# Design review: a minibinder for heme-binding protein

Target, heme-binding protein: MNANTANTSPKTATVLSLTTDGAIALINAARAAAAEIGIEVTIAVTDAGGHLKAFERADHAPFLTADVAIDKAWTAASFGLPTQTWNGIIQNEAVAPLALRPRMVAVGGGYPVVLNGEVIGGIGISGGNAQQDHDACEVALKQLGFELR

Starting binder: GFSADSGRSEEYRRQAFVNAFAEMFEIYRSRLGAGSARNRRRARRQLARVFRRSPDVDDELIDEARRHALEINDDPDAVEDFVALAREVFREVR

Co-folded model of the target and the binder:
């Protein structure tokens, strides 16, 4: 026991976040998943704070996929929900304005990286259609033993 | 780079554009509930950036992207609206 446990509320918390090696492993798994279904993609991985940790754009992935993949990863890490799930949520008119927030992407292909119930980062894939991008996220996460939501 | 793969490289680039165009549409559609004017300004800026940086995009590729988007989406009116916007921007940039 330490003096901080005597306080009525703690002032700090520990946050679990992806390492560089974890982010690169996700890049490799996602590239393999994309190759299996024949799409050329950009893959972005963020840490728990939504900061870009690893990035890879395939040679034939159009330039716009770079920003989209990054923002999908950010969106997913921020909310702890796949961006495909957000696509459904924004159909509620009370929530729809959220889709206009800078960086918000409510289209499939972003997924939170979850370990033991904790969001430790985000992955974003752009270059296929939304369902292909989403499916590739799930394959990569499952391959590395991360939880699906 | 390596010119020997230009035919396959062009085929991959065209298919990648077609897929990315469909994704740009999905993003555009996801924002329709929030208001059309701001959404259209954002879409126009992004489309203009793409067309300026992709000189190999032509009317045939836009037609192919349209057909693909119509095949995979259940809202053809929204697809046609986005395609019309893309063609307006394409004419302005070219």
């Amino acid at each position: 026991m330490n003096a901080n446990t005597a306080n009525t509320s703690p002032k700090t918390a520990t946050v679990l976040s992806l390492t560089t090696d974890g982010a690169i492993a996700l890049i490799n798994a996602a590239r393999a998943a994309a190759a299996e279904i024949g799409i050329e993609v950009t893959i972005a991985v963020t840490d728990a704070g939504g900061h870009l940790k690893a990035f890879e754009r395939a040679d034939h992935a159009p330039f716009l996929t770079a920003d989209v993949a990054i923002d999908k990863a950010w969106t997913a890490a921020s909310f702890g929900l796949p961006t495909q799930t957000w696509n459904g949520i924004i159909q509620n008119e009370a929530v729809a304005p959220l889709a206009l927030r800078p960086r918000m992407v409510a289209v499939g292909g972003g997924y939170p990286v979850v370990l033991n119930g904790e969001v430790i980062g985000g992955i974003g894939i752009s270059g296929g259609n939304a369902q292909q991008d989403h499916d590739a996220c799930e394959v990569a996460l499952k391959q590395l033993g991360f939880e699906l939501r | 780079g390596f010119s020997a793969d230009s035919g396959r490289s062009e085929e991959y680039r065209r298919q990648a554009f077609v897929n990315a165009f469909a994704e740009m549409f999905e993003i555009y559609r996801s924002r329709l509930g929030a208001g059309s004017a701001r959404n259209r300004r954002r879409a126009r800026r992004q489309l203009a950036r793409v067309f300026r940086r992709s000189p190999d995009v032509d009317d045939e590729l836009i037609d192919e992207a349209r057909r693909h988007a119509l095949e995979i989406n259940d809202d053809p009116d929204a697809v046609e609206d986005f395609v019309a916007l893309a063609r307006e921007v394409f004419r302005e940039v070219r």

Nothing here has been assayed; all structures and effects on binding are a model's predictions.

## Step 1: N19E and E23A

The predicted verdict on N19E with E23A is greatly reduced binding, so the starting design remains the current lead. In its first helix, N19 rests against target G128, while E23 forms a salt bridge with target K72 and a hydrogen bond to target S126. The variant cannot be placed reliably on the target. Alanine can make neither polar bond, a plausible cause, though N19E may share the blame.

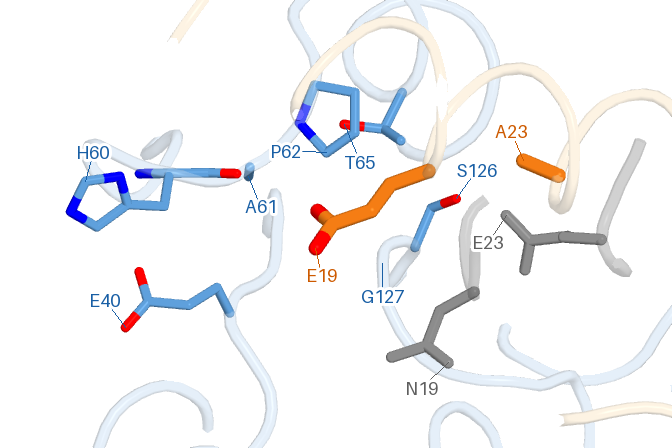
N19E and E23A near target P62, S126 and G127, with old side chains gray, new ones orange and target residues blue. Throughout, dashed lines are the polar contacts of just the one model drawn; a bond that most other predictions lack is treated as absent in the text.

## Step 2: A16W

Predicted binding to the target under A16W is impaired, and the swap is dropped. Binder A16, in helix 1, touches target P62, and tryptophan reaches target F63 as well. Binder E23 and E26 also gain contacts, but R49 loses its salt bridge to target D67, V50 leaves target L64, and E23 fits less closely against target S126. The large ring may shift the binder at a net cost.

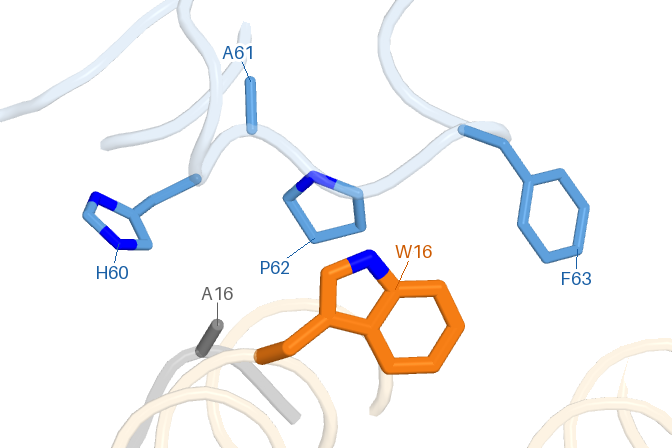
A16W beside target P62 and F63, with the old binder laid onto the new pose.

## Step 3: M24L

Honestly, the M24L mutant looks like a large setback in the model, and the current lead stands. Binder M24 lies against target L64, and with leucine there no dependable complex emerges. Both side chains are hydrophobic, so the site may need methionine's flexible, unbranched shape.

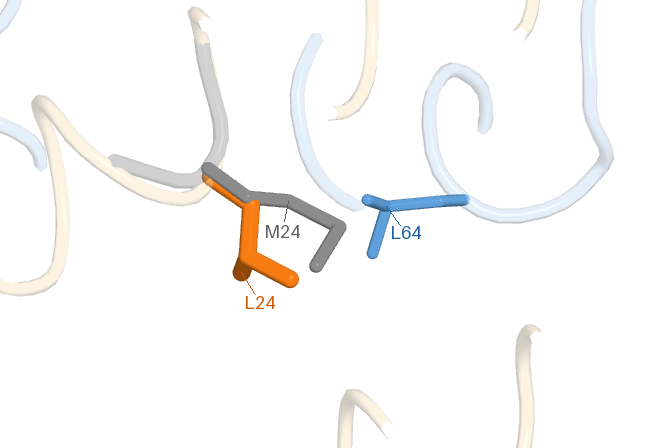
M24L next to target L64.

## Step 4: E26Y and R42N

The change is E26Y with R42N, and the expected effect is a far looser hold on the target. Binder E26 meets target V107, while R42, in helix 2, lies along target L100 and hydrogen-bonds to its backbone. Asparagine may be too short for that bond, but the variant's placement is uncertain and the two effects cannot be separated. Neither swap is kept.

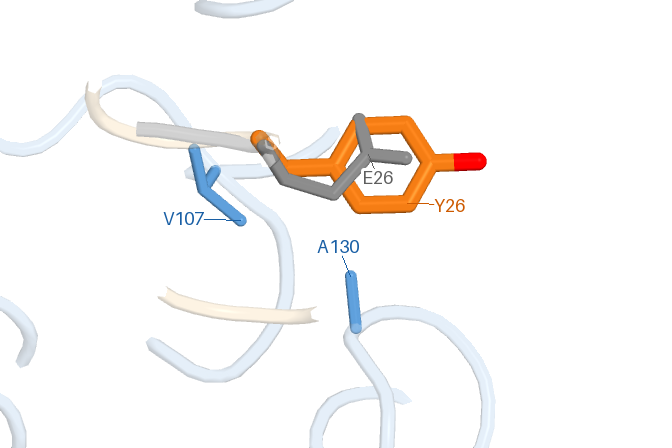
E26Y near target V107 and A130, with the variant laid onto the earlier pose.

## Step 5: I27L

Judged against the current lead, the I27L variant's modelled hold is about the same, so isoleucine stays. Binder I27 nestles among target V68, V105 and V107, of which leucine keeps only V107. Binder R31 also loses its hydrogen bonds to the backbone of target A99 and M104. The contacts do not explain why these losses cost so little.

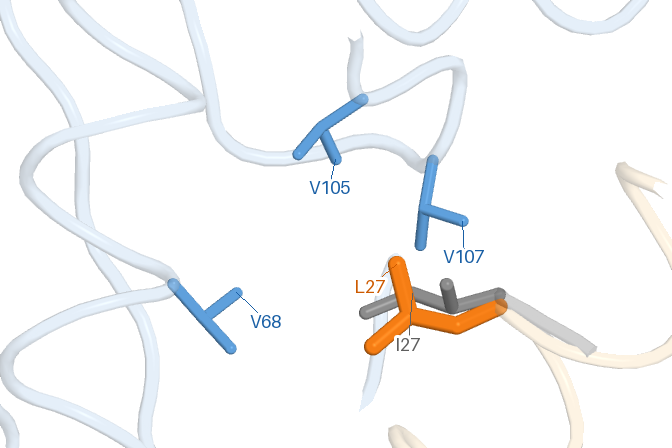
I27L with target V68, V105 and V107.

## Step 6: E26W and R49E

E26W and R49E on the binder send predicted binding far below the current lead's, and both are discarded. Binder R49, in helix 2, leans on target F63 and pairs with target D67, which glutamate would probably repel. Tryptophan meanwhile adds bulk beside target V107. Either could contribute, and there is no trustworthy pose to inspect.

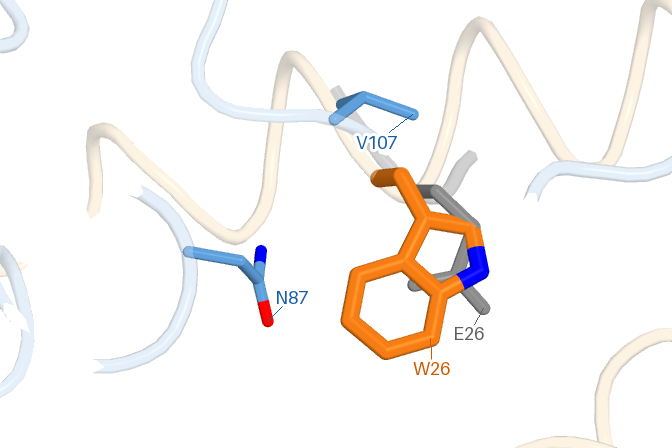
E26W near target N87 and V107.

## Step 7: E26V

The computed verdict on E26V alone is sharply reduced binding, so glutamate stays. Valine might seem a natural partner for target V107, which binder E26 touches, yet the variant finds no convincing position. Glutamate's reach, charge or greater helix-forming tendency may matter; the contact alone does not say which.

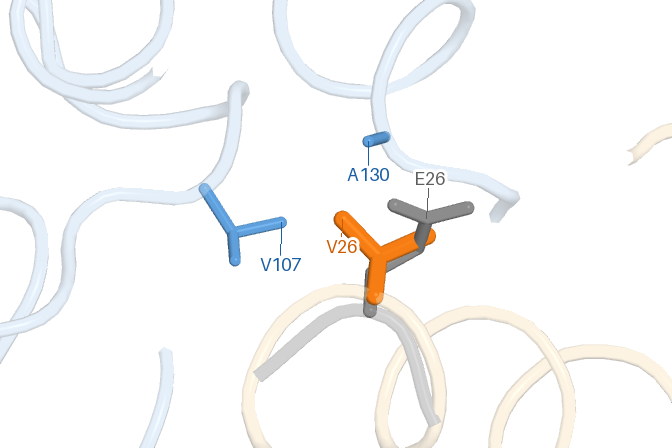
E26V near target V107 and A130, with the variant laid onto the earlier pose.

## Step 8: L32R

Binding under L32R is predicted to improve, and this variant becomes the current lead. Binder L32, in helix 1, has no lasting contact with the target, and arginine only grazes target Q91. Binder E23 eases away from target S126, and R31 loses its hydrogen bond to target M104. These contacts do not explain the gain, though a polar side chain may better suit the interface's edge.

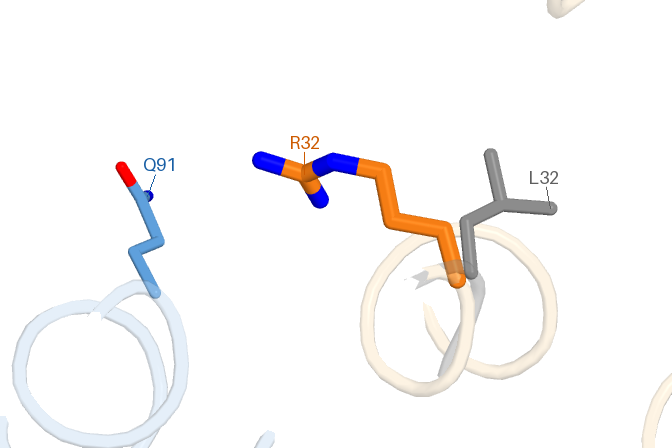
L32R beside target Q91.

## Step 9: A34Y

Frankly, the A34Y mutant looks like a long stride backward in predicted binding and is set aside. Binder A34 sits against target L100, whereas tyrosine finds no stable partner. Binder R31 also loses its contact with L100, although E23 settles back against target S126. The fit around L100 seems to leave little room for a ring.

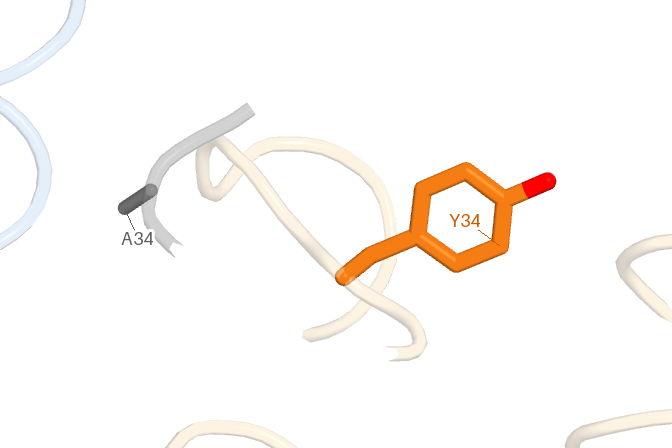
A34Y with the old binder laid onto the new pose and no target residue close enough to draw.

## Step 10: Y12R and A20L

The change is Y12R with A20L, both in helix 1, and the modelled effect is a tighter hold. Both swaps join the current lead. Binder R12 keeps tyrosine's contact with target H60 and adds a salt bridge to target E40. Binder A20 only brushes target P62 and L64, while leucine fills out against both. Elsewhere, binder R31 regains its bond to target M104, and I72 in helix 3 meets target N129. Charge pairing and hydrophobic filling are both plausible contributors, but neither is isolated.

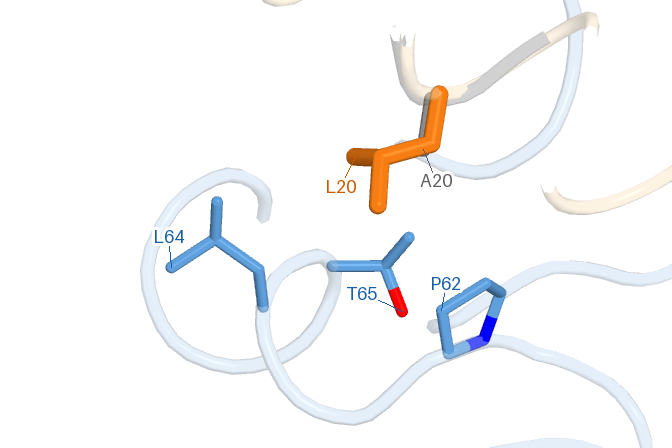
A20L with target P62, L64 and T65.

## Step 11: N19I

Set against the current lead, the N19I variant's predicted hold is looser, and asparagine stays. Both side chains touch target G128, but isoleucine cannot reproduce the hydrogen bond from binder N19 to the backbone of target G127. Binder I72 also leaves target N129. This glycine-rich loop appears to prefer a polar partner.

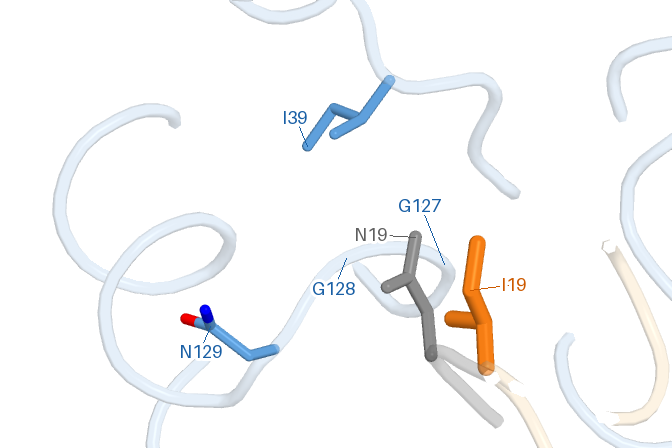
N19I beside target G127, G128 and N129.

## Step 12: S9N

S9N on the binder leaves computed binding roughly flat, and the swap is not adopted. Binder S9, early in helix 1, scarcely reaches target H60, while asparagine lies against it and forms a hydrogen bond. That bond may do little more than replace one to water.

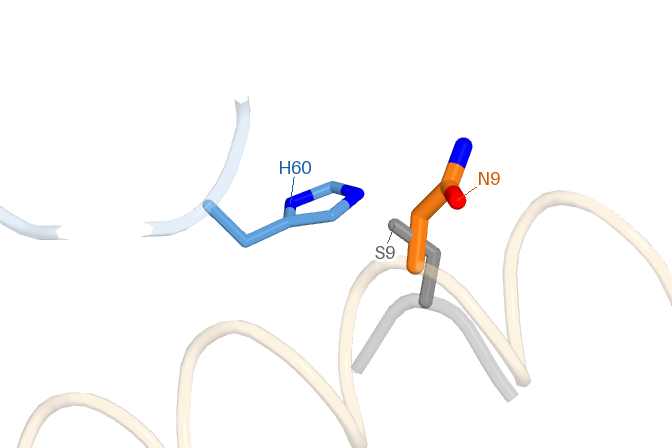
S9N next to target H60.

## Step 13: A16L and E23R

The model's verdict on A16L with E23R is much weaker binding, and neither is retained. The variant has no reliable docking position. Arginine would relieve the like-charge pairing of binder E23 with target D133, but it puts a positive charge beside target K72 in place of a salt bridge. Leucine at binder position 16 may also crowd target P62.

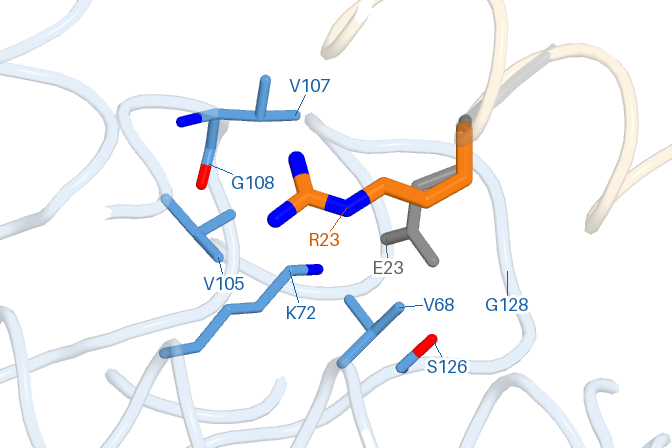
E23R near target K72 and S126, with the variant laid onto the earlier pose.

## Step 14: R8D and G33F

Expected binding to the target under R8D with G33F is improved, and the pair enters the current lead. Binder G33 skims target A96, whereas phenylalanine rests on target Q91, plausibly burying more surface. Binder position 8 has no persistent target contact before or after, but its charge reversal could act indirectly, so the credit cannot be assigned.

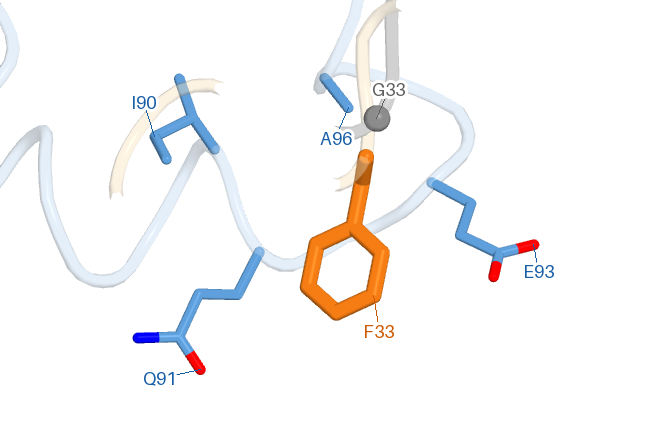
G33F near target I90, Q91 and A96.

## Step 15: S9D

Honestly, the S9D mutant looks like a wash in the prediction, so serine stays. Aspartate turns a faint contact with target H60 into a hydrogen bond. As with asparagine, an extra polar bond at this edge seems to buy little.

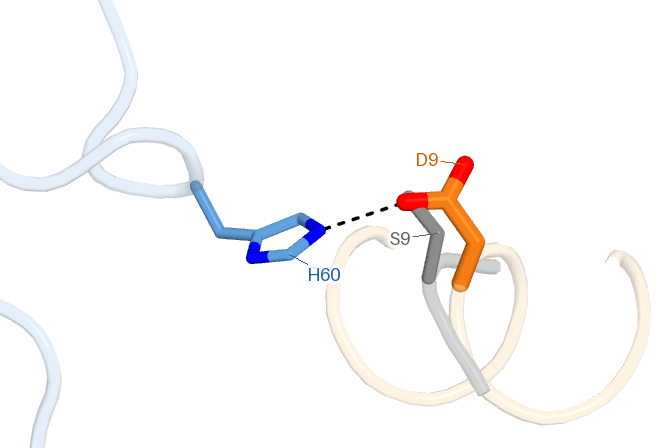
S9D next to target H60.

## Step 16: R12F and R38A

The change is R12F with R38A, and the predicted effect is a looser hold, so both are dropped. Binder F12 still touches target H60 but gives up the salt bridge to target E40. In helix 2, alanine retains only a trace of R38's contact with target L100, and V50 leaves target L64. Any of these losses could matter.

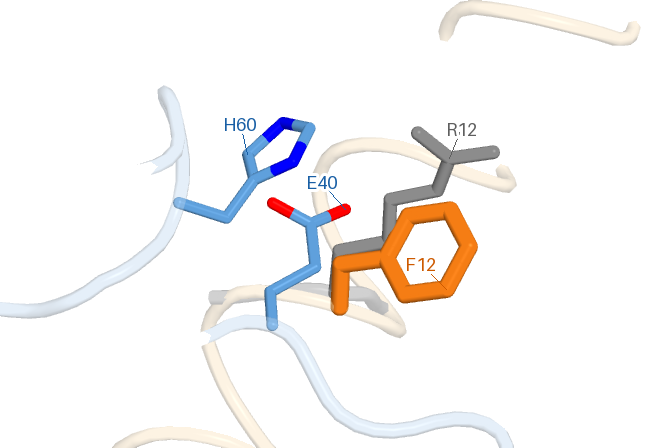
R12F with target E40 and H60.

## The resulting design and what the target wants

The best design carries R8D, Y12R, A20L, L32R and G33F. It is predicted to bind far better than the start, with a confidently modelled interface.

Final binder: GFSADSGDSEERRRQAFVNLFAEMFEIYRSRRFAGSARNRRRARRQLARVFRRSPDVDDELIDEARRHALEINDDPDAVEDFVALAREVFREVR

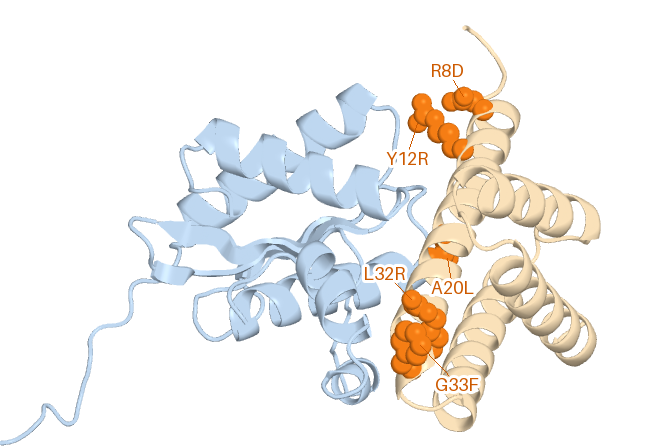
The final complex, with the target pale blue, the binder pale orange and side chains that differ from the start as orange spheres.

The predictions favor a binder whose first helix covers the target's hydrophobic surface: A16, L20 and M24 against target P62 and L64, and isoleucine or leucine at 27 by target V107. They also favor matched polar partners, with binder E23 at target K72 and S126, N19 at the backbone of target G127, and probably R12 at target E40. Glutamate is preferred at binder position 26 and arginine at 32, while F33 may help at target Q91.

In the modelled complex, binder R31, A34, R38 and R42 surround target L100. Binder Q46, R49, V50 and R53 cover target F63 and L64, with R49 also pairing with target D67, although no helix 2 position is tested alone.

The predictions argue against large rings at binder positions 16 and 34, isoleucine at 19, leucine at 24 and valine at 26. On the weaker evidence of paired swaps, they also discourage removing or reversing the charges at 23, 42 and 49. An added hydrogen bond from position 9 brings no clear predicted benefit.